The target was molybdopterin converting factor subunit 1 from Archaea, or possibly one domain of it.

Target sequence: MVTVKFFASFREKIGKSEIKLSTGGETTVENVIEALEKKIPGLKKLIAEGNAVVALNEEVAAEDAVVKEGDEIAIFPPVSGGCRHD

Starting nanobody, numbered sequentially along the chain: QVQLVESGGGSVQAGGSLRLSCAASGNTSSIKAIGWFRQAPGKEREGVAALRLLLSTKYYADSVKGRFTVSLDNAKNTVYLQMNSLKPEDTALYYCAALSISISPERRVFGGYDYWGQGTQVTVSA

Folding the sequences together gives this model.
Amino acid sequence: MVTVKFFASFREKIGKSEIKLSTGGETTVENVIEALEKKIPGLKKLIAEGNAVVALNEEVAAEDAVVKEGDEIAIFPPVSGGCRHD
Amino acid sequence: QVQLVESGGGSVQAGGSLRLSCAASGNTSSIKAIGWFRQAPGKEREGVAALRLLLSTKYYADSVKGRFTVSLDNAKNTVYLQMNSLKPEDTALYYCAALSISISPERRVFGGYDYWGQGTQVTVSA
């Protein structure tokens, strides 16, 4: 199972704090979001218009980042972070 | 199918700026990324900049980092390449291209583009 968590405005607009899905093996962040679009119509538009940041296991990830069983994906709006980002 | 039309090419002196446009039409919802490529006479075509559309991830060739910027205007289905601090070495035919097949970590950032524009000429004089 891969866990996808939604934060702040994404959680509010989607109405869920998380969803779990099976990927059937290795996949990508983009493929996970495509699969979620089928369950949450409009998710891709919300992500694009909301300037979403996607983290994979707490590291910011691009569309082609590899996702494995047991991984955690977080979707949140851009924020002014603490000192740990460069 | 997807149609791509480049515009904004021209002649400029070194140090100058140009902005290229790539207008997309047709089945644009299938596009995963837009890339800019260039080919100088006698050289192989090379990737210059790419924009992946889902998360707005941007990639640049080392030779253009800090000088070129790719951006998207969603309302116009148009991707721009802002080219600043131009050098004679940037002289080339510039193409935009679209990637409509699945993004893969095994594929190179500039690989797999399946729709291509006709190109627009950029000439940078010393």
């Amino acid at each position: 199972m891969v866990t996808v968590k939604f934060f702040a405005s994404f959680r509010e607009k989607i109405g869920k704090s998380e969803i779990k899905l099976s990927t059937g093996g290795e996949t990508t962040v983009e493929n996970v979001i495509e699969a979620l679009e089928k369950k949450i119509p409009g998710l891709k538009k919300l992500i694009a218009e909301g300037n979403a940041v996607v983290a994979l296991n707490e590291e910011v990830a691009a569309e082609d980042a590899v996702v494995k069983e047991g991984d955690e994906i977080a979707i949140f709006p851009p924020v002014s972070g603490g000192c740990r980002h460069d | 199918q997807v149609q791509l039309v480049e515009s904004g090419g021209g002649s400029v002196q070194a140090g100058g700026s140009l902005r290229l446009s790539c207008a997309a039409s047709g089945n644009t919802s299938s596009i995963k990324a837009i890339g800019w490529f260039r080919q100088a006479p006698g050289k192989e075509r090379e990737g210059v900049a790419a924009l992946r559309l889902l998360l707005s991830t941007k990639y640049y060739a080392d030779s253009v980092k800090g000088r070129f910027t790719v951006s998207l205007d969603n309302a116009k289905n148009t991707v721009y390449l802002q080219m600043n601090s131009l050098k004679p070495e940037d002289t080339a035919l510039y193409y935009c291209a679209a990637l409509s097949i699945s993004i893969s970590p095994e594929r190179r950032v500039f690989g797999g583009y399946d729709y291509w524009g006709q190109g627009t000429q950029v000439t940078v004089s010393a």

All structures and changes in binding were computed, and none was confirmed by measurement.

## Trial 1: positions 52, 59 and 105

The binder received p.Arg52Ile + p.Tyr59Leu + p.Pro105Ala. In CDR2, Arg52 had packed against target Glu63 and Asp64, forming a salt bridge with the latter, while Tyr59 grazed Ala62 and Asp64. In CDR3, Pro105 had rested on target Thr28 and Val66.

For this combination, predicted binding was far lower than the parent's. No reliable pose emerged. Losing the salt bridge may have contributed, but the three changes could not be separated.

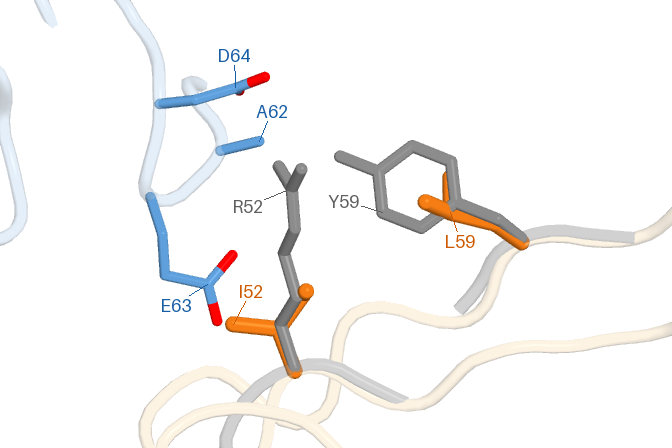
Close-up of p.Arg52Ile + p.Tyr59Leu laid onto the parent's pose, with old side chains gray, new ones orange and target Ala62, Glu63 and Asp64 blue. In every panel, a dashed line is a polar contact in that particular model; only those that persist from model to model count as bonds in the text.

## Trial 2: positions 52 and 103

In p.Arg52His + p.Ile103Arg, the binder's bridging arginine was replaced along with a CDR3 isoleucine that had packed against target Glu30 and Asp64.

With both introduced, binding was predicted to weaken sharply, and the binding mode was uncertain. Histidine, shorter and mostly uncharged, probably could not maintain the bridge, and the added arginine evidently did not compensate.

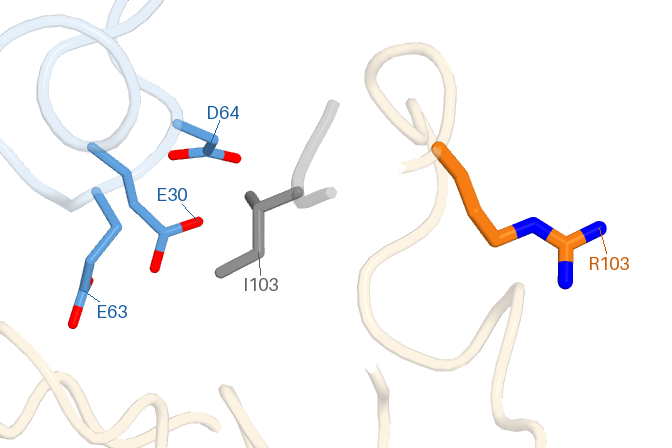
Position 103 with p.Ile103Arg, laid onto the parent's pose near target Glu30, Glu63 and Asp64.

## Trial 3: positions 52, 57 and 103

The changes p.Arg52Leu + p.Thr57Leu + p.Ile103Thr altered the same two binder positions and also Thr57, which had packed on target Ala62 and hydrogen-bonded to Glu63.

Within the binder, they greatly decreased predicted affinity. The variant could not be placed with confidence. A plausible cause was that two polar partners of the target's acidic Glu63–Asp64 loop had become hydrocarbon.

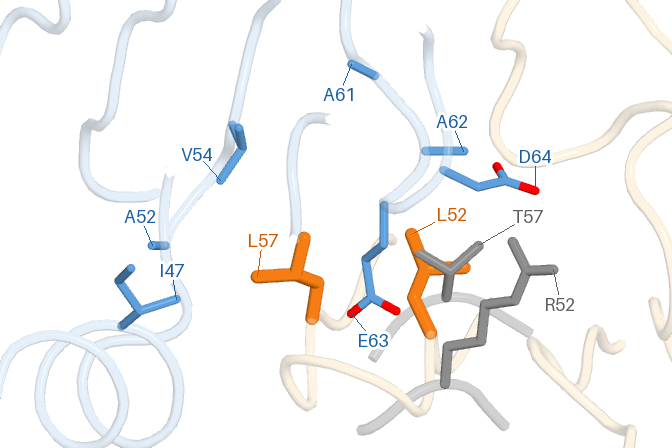
The p.Arg52Leu + p.Thr57Leu changes near target Ala62, Glu63 and Asp64.

## Trial 4: position 54

The change p.Leu54Val shortened a CDR2 side chain that had lain against target Glu30, Ile33 and Lys44, all in helices, and against Glu63.

When it was applied, modelled contact with the target weakened greatly, leaving no dependable pose. Valine is also hydrophobic, so leucine's particular length and shape probably mattered here.

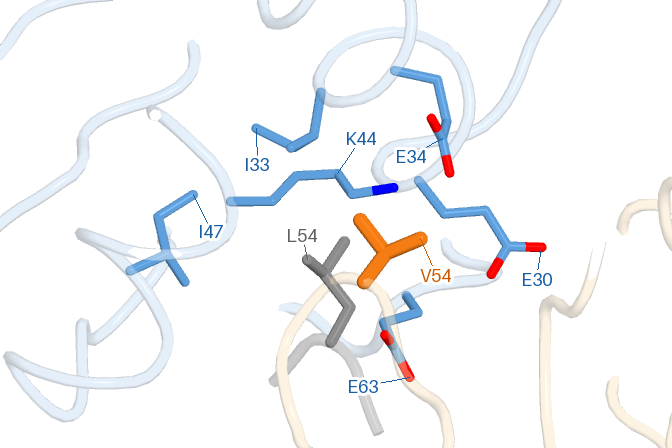
The p.Leu54Val change among target Glu30, Ile33, Lys44, Ile47 and Glu63.

## Trial 5: position 52

On its own, p.Arg52Ser removed the binder's long, charged side chain from beside target Glu63 and Asp64.

The change was judged a heavy loss for predicted binding, and no trustworthy pose was found. Serine can donate a hydrogen bond, but was probably too short to reach the acidic loop.

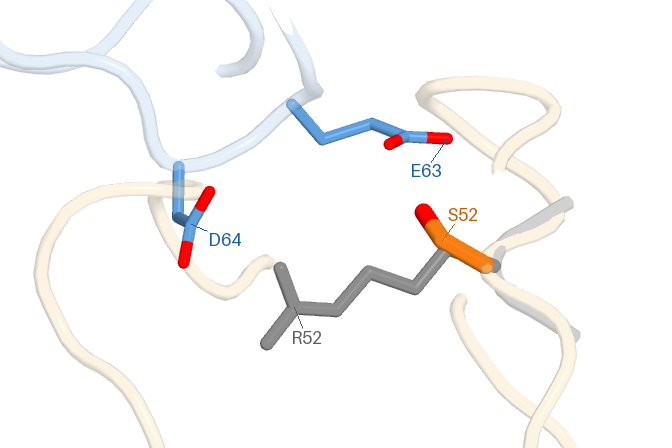
The p.Arg52Ser change laid onto the parent's pose beside target Glu63 and Asp64.

## Trial 6: position 59

With p.Tyr59Gly, the binder gave up a ring that had only brushed target Ala62 and Asp64.

For this change, predicted binding was lower, and the pose was unresolved. Such light contacts did not readily explain the decline. The tyrosine may also have supported the shape of CDR2.

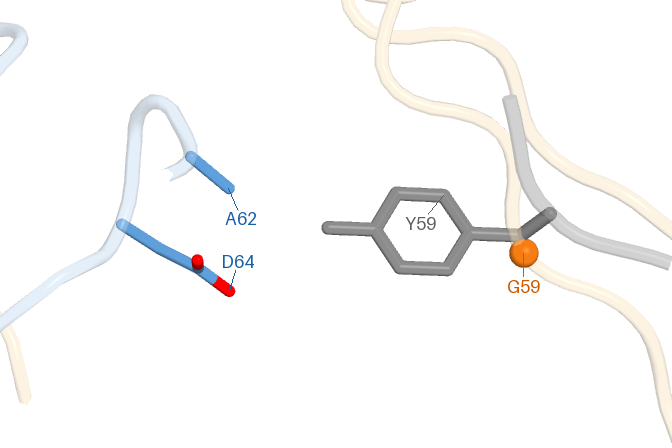
The p.Tyr59Gly change beside target Ala62 and Asp64.

## Trial 7: position 57

Here p.Thr57Leu was tested alone, replacing the binder threonine that had touched target Ala62 and hydrogen-bonded to Glu63.

Once it was introduced, binding was expected to weaken markedly, with no convincing pose. Leucine is larger and has no hydroxyl, which suggested that the site favored a small polar side chain.

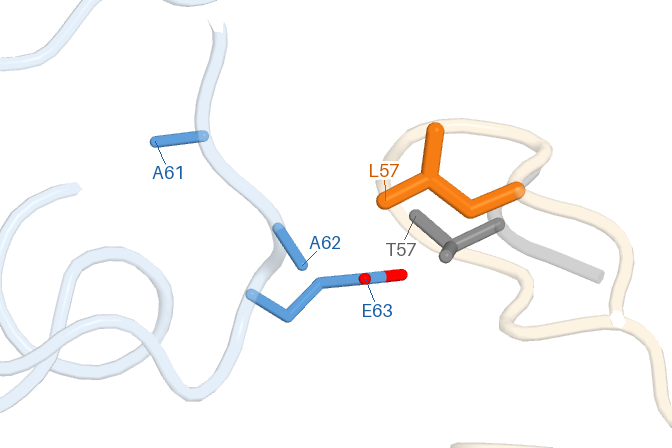
The p.Thr57Leu change near target Ala61, Ala62 and Glu63.

## Trial 8: positions 53, 54 and 55

Three consecutive binder leucines were replaced in p.Leu53Tyr + p.Leu54Lys + p.Leu55Gly. Leu53 had skimmed target Glu63, and Leu54 had lain against Glu30, Ile33, Lys44 and Glu63. Leu55 had packed on target Val54, Ala62 and Glu63, with a backbone hydrogen bond to Glu63.

Together, the changes sharply decreased computed affinity and left the pose in doubt. Much of the loop's hydrophobic packing was presumably lost, although no single change could be blamed.

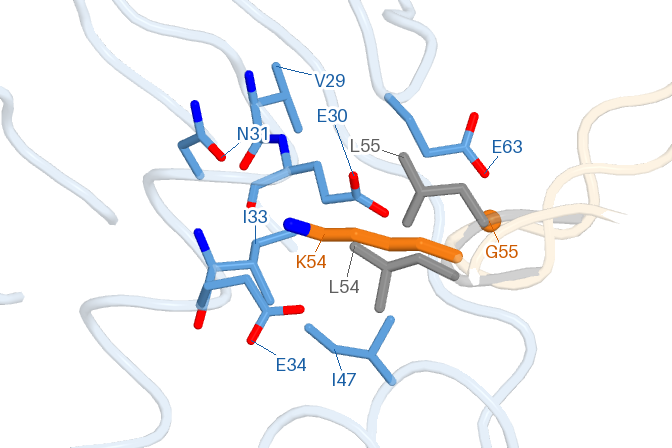
The p.Leu54Lys + p.Leu55Gly changes laid onto the parent's pose near target Glu30, Ile33, Ile47 and Glu63.

## Trial 9: positions 32 and 56

The binder received p.Lys32Arg + p.Ser56Arg. In CDR1, Lys32 had formed a salt bridge with target Glu34 while lying close to the like-charged Lys44. In CDR2, Ser56 had made only slight contact with target Glu63.

When the pair was applied, modelled binding strengthened, and the variant became the parent. Arg32 packed against and formed a salt bridge with target Glu30, and hydrogen-bonded to Asn31. Arg56 made a backbone hydrogen bond to target Glu63. Elsewhere, binder Arg52 switched its bridge from Asp64 to Glu30, and Ile103 lost its packing on both. Arginine's broad charged group may have suited the acidic helix, but neither change was isolated.

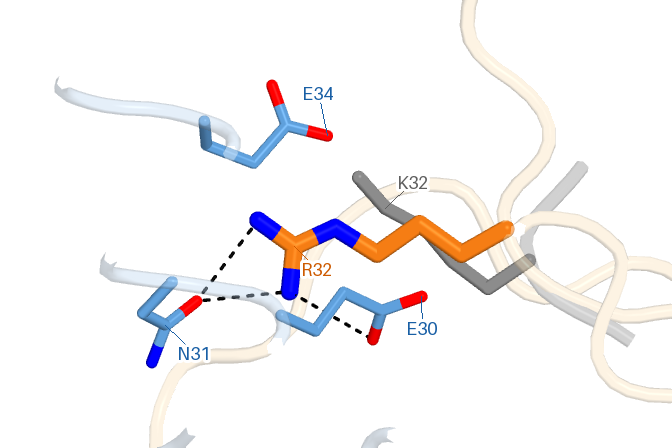
The p.Lys32Arg change beside target Glu30, Asn31 and Glu34.

## Trial 10: position 57

The change p.Thr57Tyr replaced the binder threonine, which in the new parent still hydrogen-bonded to target Glu63.

It ranked as a major loss for predicted binding and gave no reliable pose. As with leucine, excess bulk was a likely cause, since a hydroxyl at the end of a large ring did not substitute for threonine's.

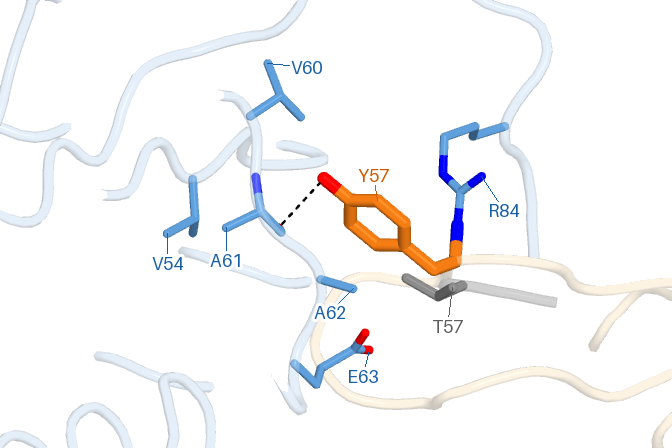
The p.Thr57Tyr change near target Val54, Ala61, Ala62 and Glu63.

## Trial 11: positions 54 and 59

Two conservative changes were combined in p.Leu54Ile + p.Tyr59Phe. In the parent, Leu54 packed on target Glu30, Ile33, Lys44, Ile47 and Glu63, and Tyr59 hydrogen-bonded to Asp64.

For this pair, computed binding was much lower, and the placement was uncertain. Isoleucine branches near the backbone, like valine, and phenylalanine lacks tyrosine's hydroxyl. Either difference could have been responsible.

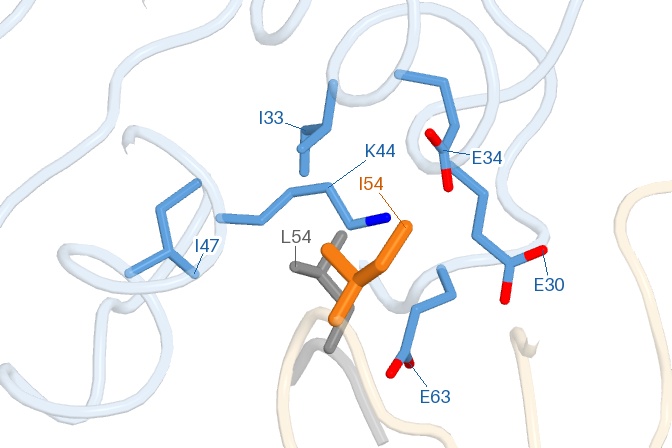
The p.Leu54Ile change among target Glu30, Ile33, Lys44, Ile47 and Glu63.

## Trial 12: position 52

In p.Arg52Tyr, an aromatic side chain replaced the binder arginine that now formed a salt bridge with target Glu30 and packed on Glu63.

With this change introduced, binding was predicted to improve, and the variant became the parent. Tyr52 packed on target Glu63 and Asp64 and hydrogen-bonded to Asp64. Binder Leu54 and Ile103 gained backbone hydrogen bonds to Glu63 and Thr28, respectively, and Tyr59 packed on Asp64, although Arg32 lost its bridge to Glu30.

Positive charge at position 52 was thus dispensable in this parent. Arginine and tyrosine both carry a hydrogen-bond donor far from the backbone, a reach that serine, histidine, leucine and isoleucine probably could not match.

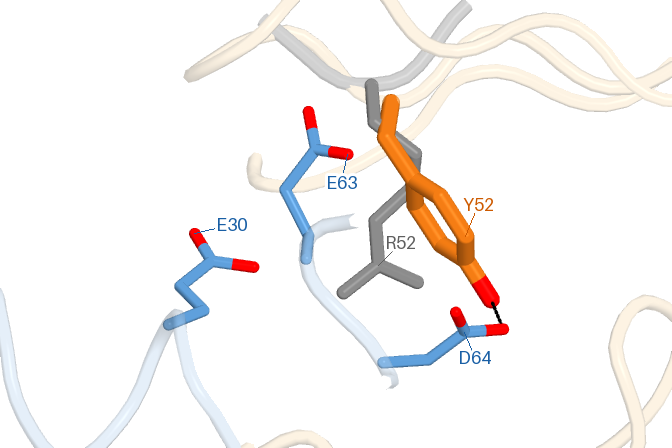
The p.Arg52Tyr change beside target Glu30, Glu63 and Asp64.

## Trial 13: positions 53, 56 and 105

The binder received p.Leu53Glu + p.Arg56Lys + p.Pro105Ser. Leu53 had grazed target Glu63, and Arg56 had made a backbone hydrogen bond to it. Pro105 had packed on target Glu26, Thr27, Thr28 and Val66.

These changes greatly decreased predicted affinity, and no credible pose remained. Repulsion between the new glutamate and target Glu63, or loss of the rigid proline's packing, were possible causes.

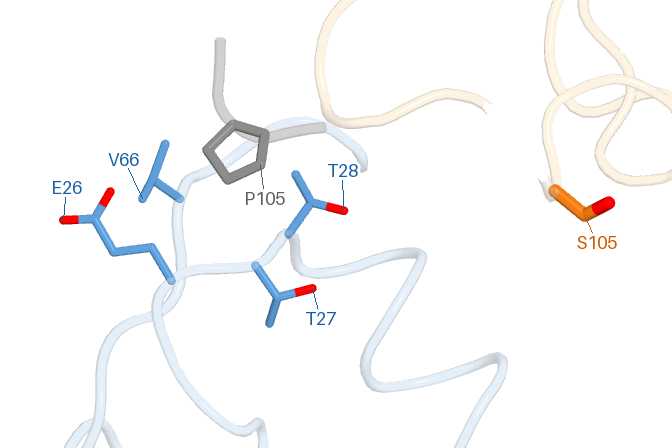
The p.Pro105Ser change laid onto the parent's pose near target Glu26, Thr27, Thr28 and Val66.

## Trial 14: position 106

The change p.Glu106Gly removed an acidic CDR3 side chain that had no stable contact with the target.

When it was applied, modelled binding persisted about unchanged, and the parent was kept. Gly106 also made no stable contact, consistent with a peripheral role. Binder Tyr52 lost its hydrogen bond to target Asp64 and Leu54 its packing on Glu63, at no evident cost.

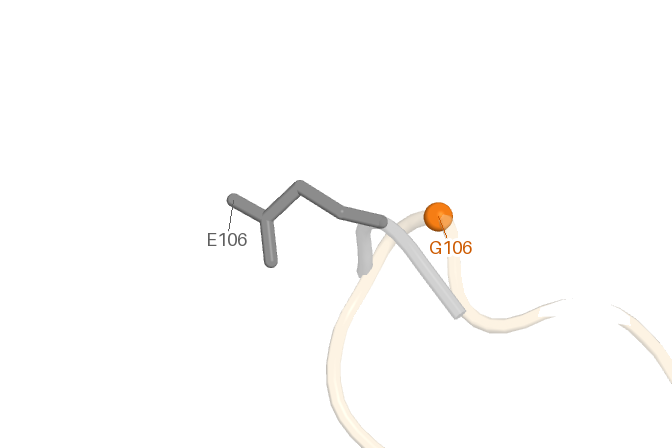
The p.Glu106Gly change, with no target residue close enough to be drawn.

## Trial 15: positions 33, 100 and 106

The set p.Ala33Leu + p.Ser100Thr + p.Glu106Gly altered one CDR1 and two CDR3 residues, none of which had steadily touched the target.

It was judged a gain for predicted binding and became the parent. The new residues made no steady contacts either, and binder Tyr59 lost its packing on target Asp64, so the contacts did not explain the gain. Because p.Glu106Gly alone had been neutral, at least one of the other changes was probably involved, perhaps by supporting the loops.

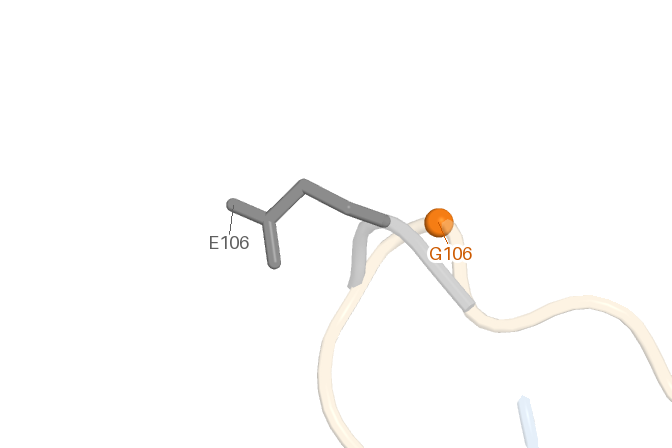
The p.Glu106Gly change in this combination, with no target residue near enough to show.

## Trial 16: position 102

With p.Ser102Pro, proline replaced a CDR3 serine that had lightly touched target Asn31.

For this change, predicted binding was steady, and the parent was retained. Pro102 brushed Asn31 in turn, suggesting that this edge position tolerated a stiffer backbone and did not need a hydroxyl.

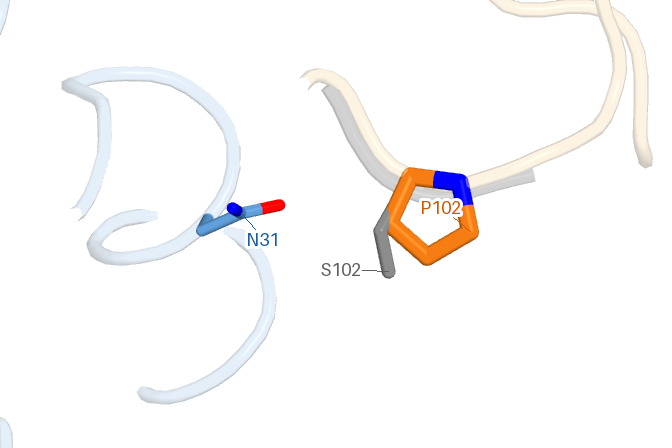
The p.Ser102Pro change beside target Asn31.

## Trial 17: positions 54 and 59

The pair p.Leu54Pro + p.Tyr59Asn replaced the binder leucine packed against target Glu30, Ile33, Lys44, Ile47 and Glu63, and the tyrosine hydrogen-bonded to Asp64.

With both introduced, binding was expected to weaken severely, and the pose could not be established. Both new side chains were shorter and may have failed to reach their partners. Proline could also have distorted CDR2.

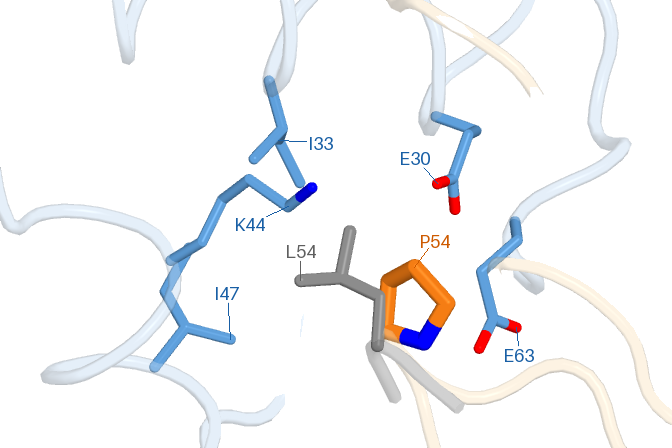
The p.Leu54Pro change laid onto the parent's pose among target Glu30, Ile33, Lys44, Ile47 and Glu63.

## Trial 18: positions 52, 55 and 57

The binder received p.Tyr52Trp + p.Leu55Tyr + p.Thr57Ala. Tyr52 had packed on target Glu63 and Asp64, hydrogen-bonding to the latter. Leu55 had packed on target Val54 and Glu63, and Thr57 on Ala62. Both had hydrogen-bonded to Glu63, Leu55 by a backbone bond.

The changes greatly decreased modelled affinity and yielded no dependable pose. Two larger rings may have crowded the target loop while two hydrogen-bonding hydroxyls were lost from positions 52 and 57, but these effects were not separated.

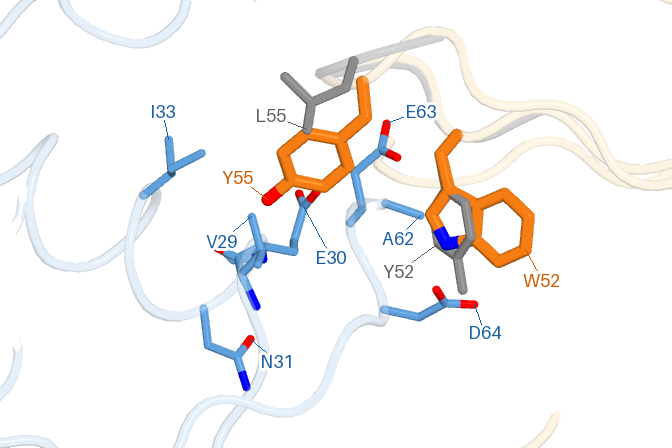
The p.Leu55Tyr + p.Tyr52Trp changes laid onto the parent's pose near target Glu30, Ile33, Ala62, Glu63 and Asp64.

## Final design

The best design was that of trial 15, carrying p.Lys32Arg + p.Ala33Leu + p.Arg52Tyr + p.Ser56Arg + p.Ser100Thr + p.Glu106Gly. Its predicted binding was far better than that of the starting nanobody, and its interface was modelled with confidence.

Final sequence: QVQLVESGGGSVQAGGSLRLSCAASGNTSSIRLIGWFRQAPGKEREGVAALYLLLRTKYYADSVKGRFTVSLDNAKNTVYLQMNSLKPEDTALYYCAALTISISPGRRVFGGYDYWGQGTQVTVSA

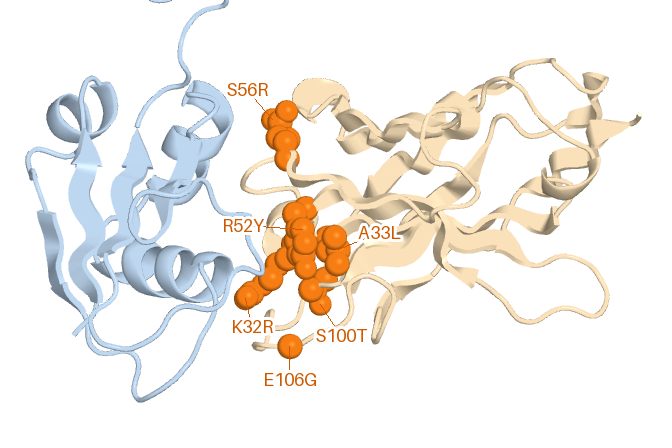
The whole final complex, with the target pale blue, the binder pale orange and the side chains that differ from the start as orange spheres.

## What the predictions favored

CDR2 carried most of the interface. Against the target's Ala62–Asp64 loop, the predictions favored hydrogen bonding: a long donor at binder position 52, best supplied by tyrosine, a small threonine at 57, tyrosine at 59, and backbone bonds at Leu55 and Arg56. For hydrophobic packing, they favored binder Leu54 against target Ile33 and Ile47, and binder Leu55 against target Val54.

On either side, binder Arg32 packed on target Glu30 and Glu34 and ended in a salt bridge with Glu34, while Pro105 covered target Glu26–Thr28 and Val66. Binder Ile103 packed on target Glu30 and Asp64, with backbone hydrogen bonds to Thr28 and Asn31. Positions 32, 55, 56, 103 and 105 were changed only in combinations, so their requirements were less certain. Positions 102 and 106 each tolerated the change tested.

The predictions argued against a short side chain at binder position 52, bulk at 57, removal of the ring at 59, and even conservative replacement of Leu54. Against this acidic surface, they favored well-placed hydrogen bonds and closely fitting side chains, with positive charge useful only at some positions.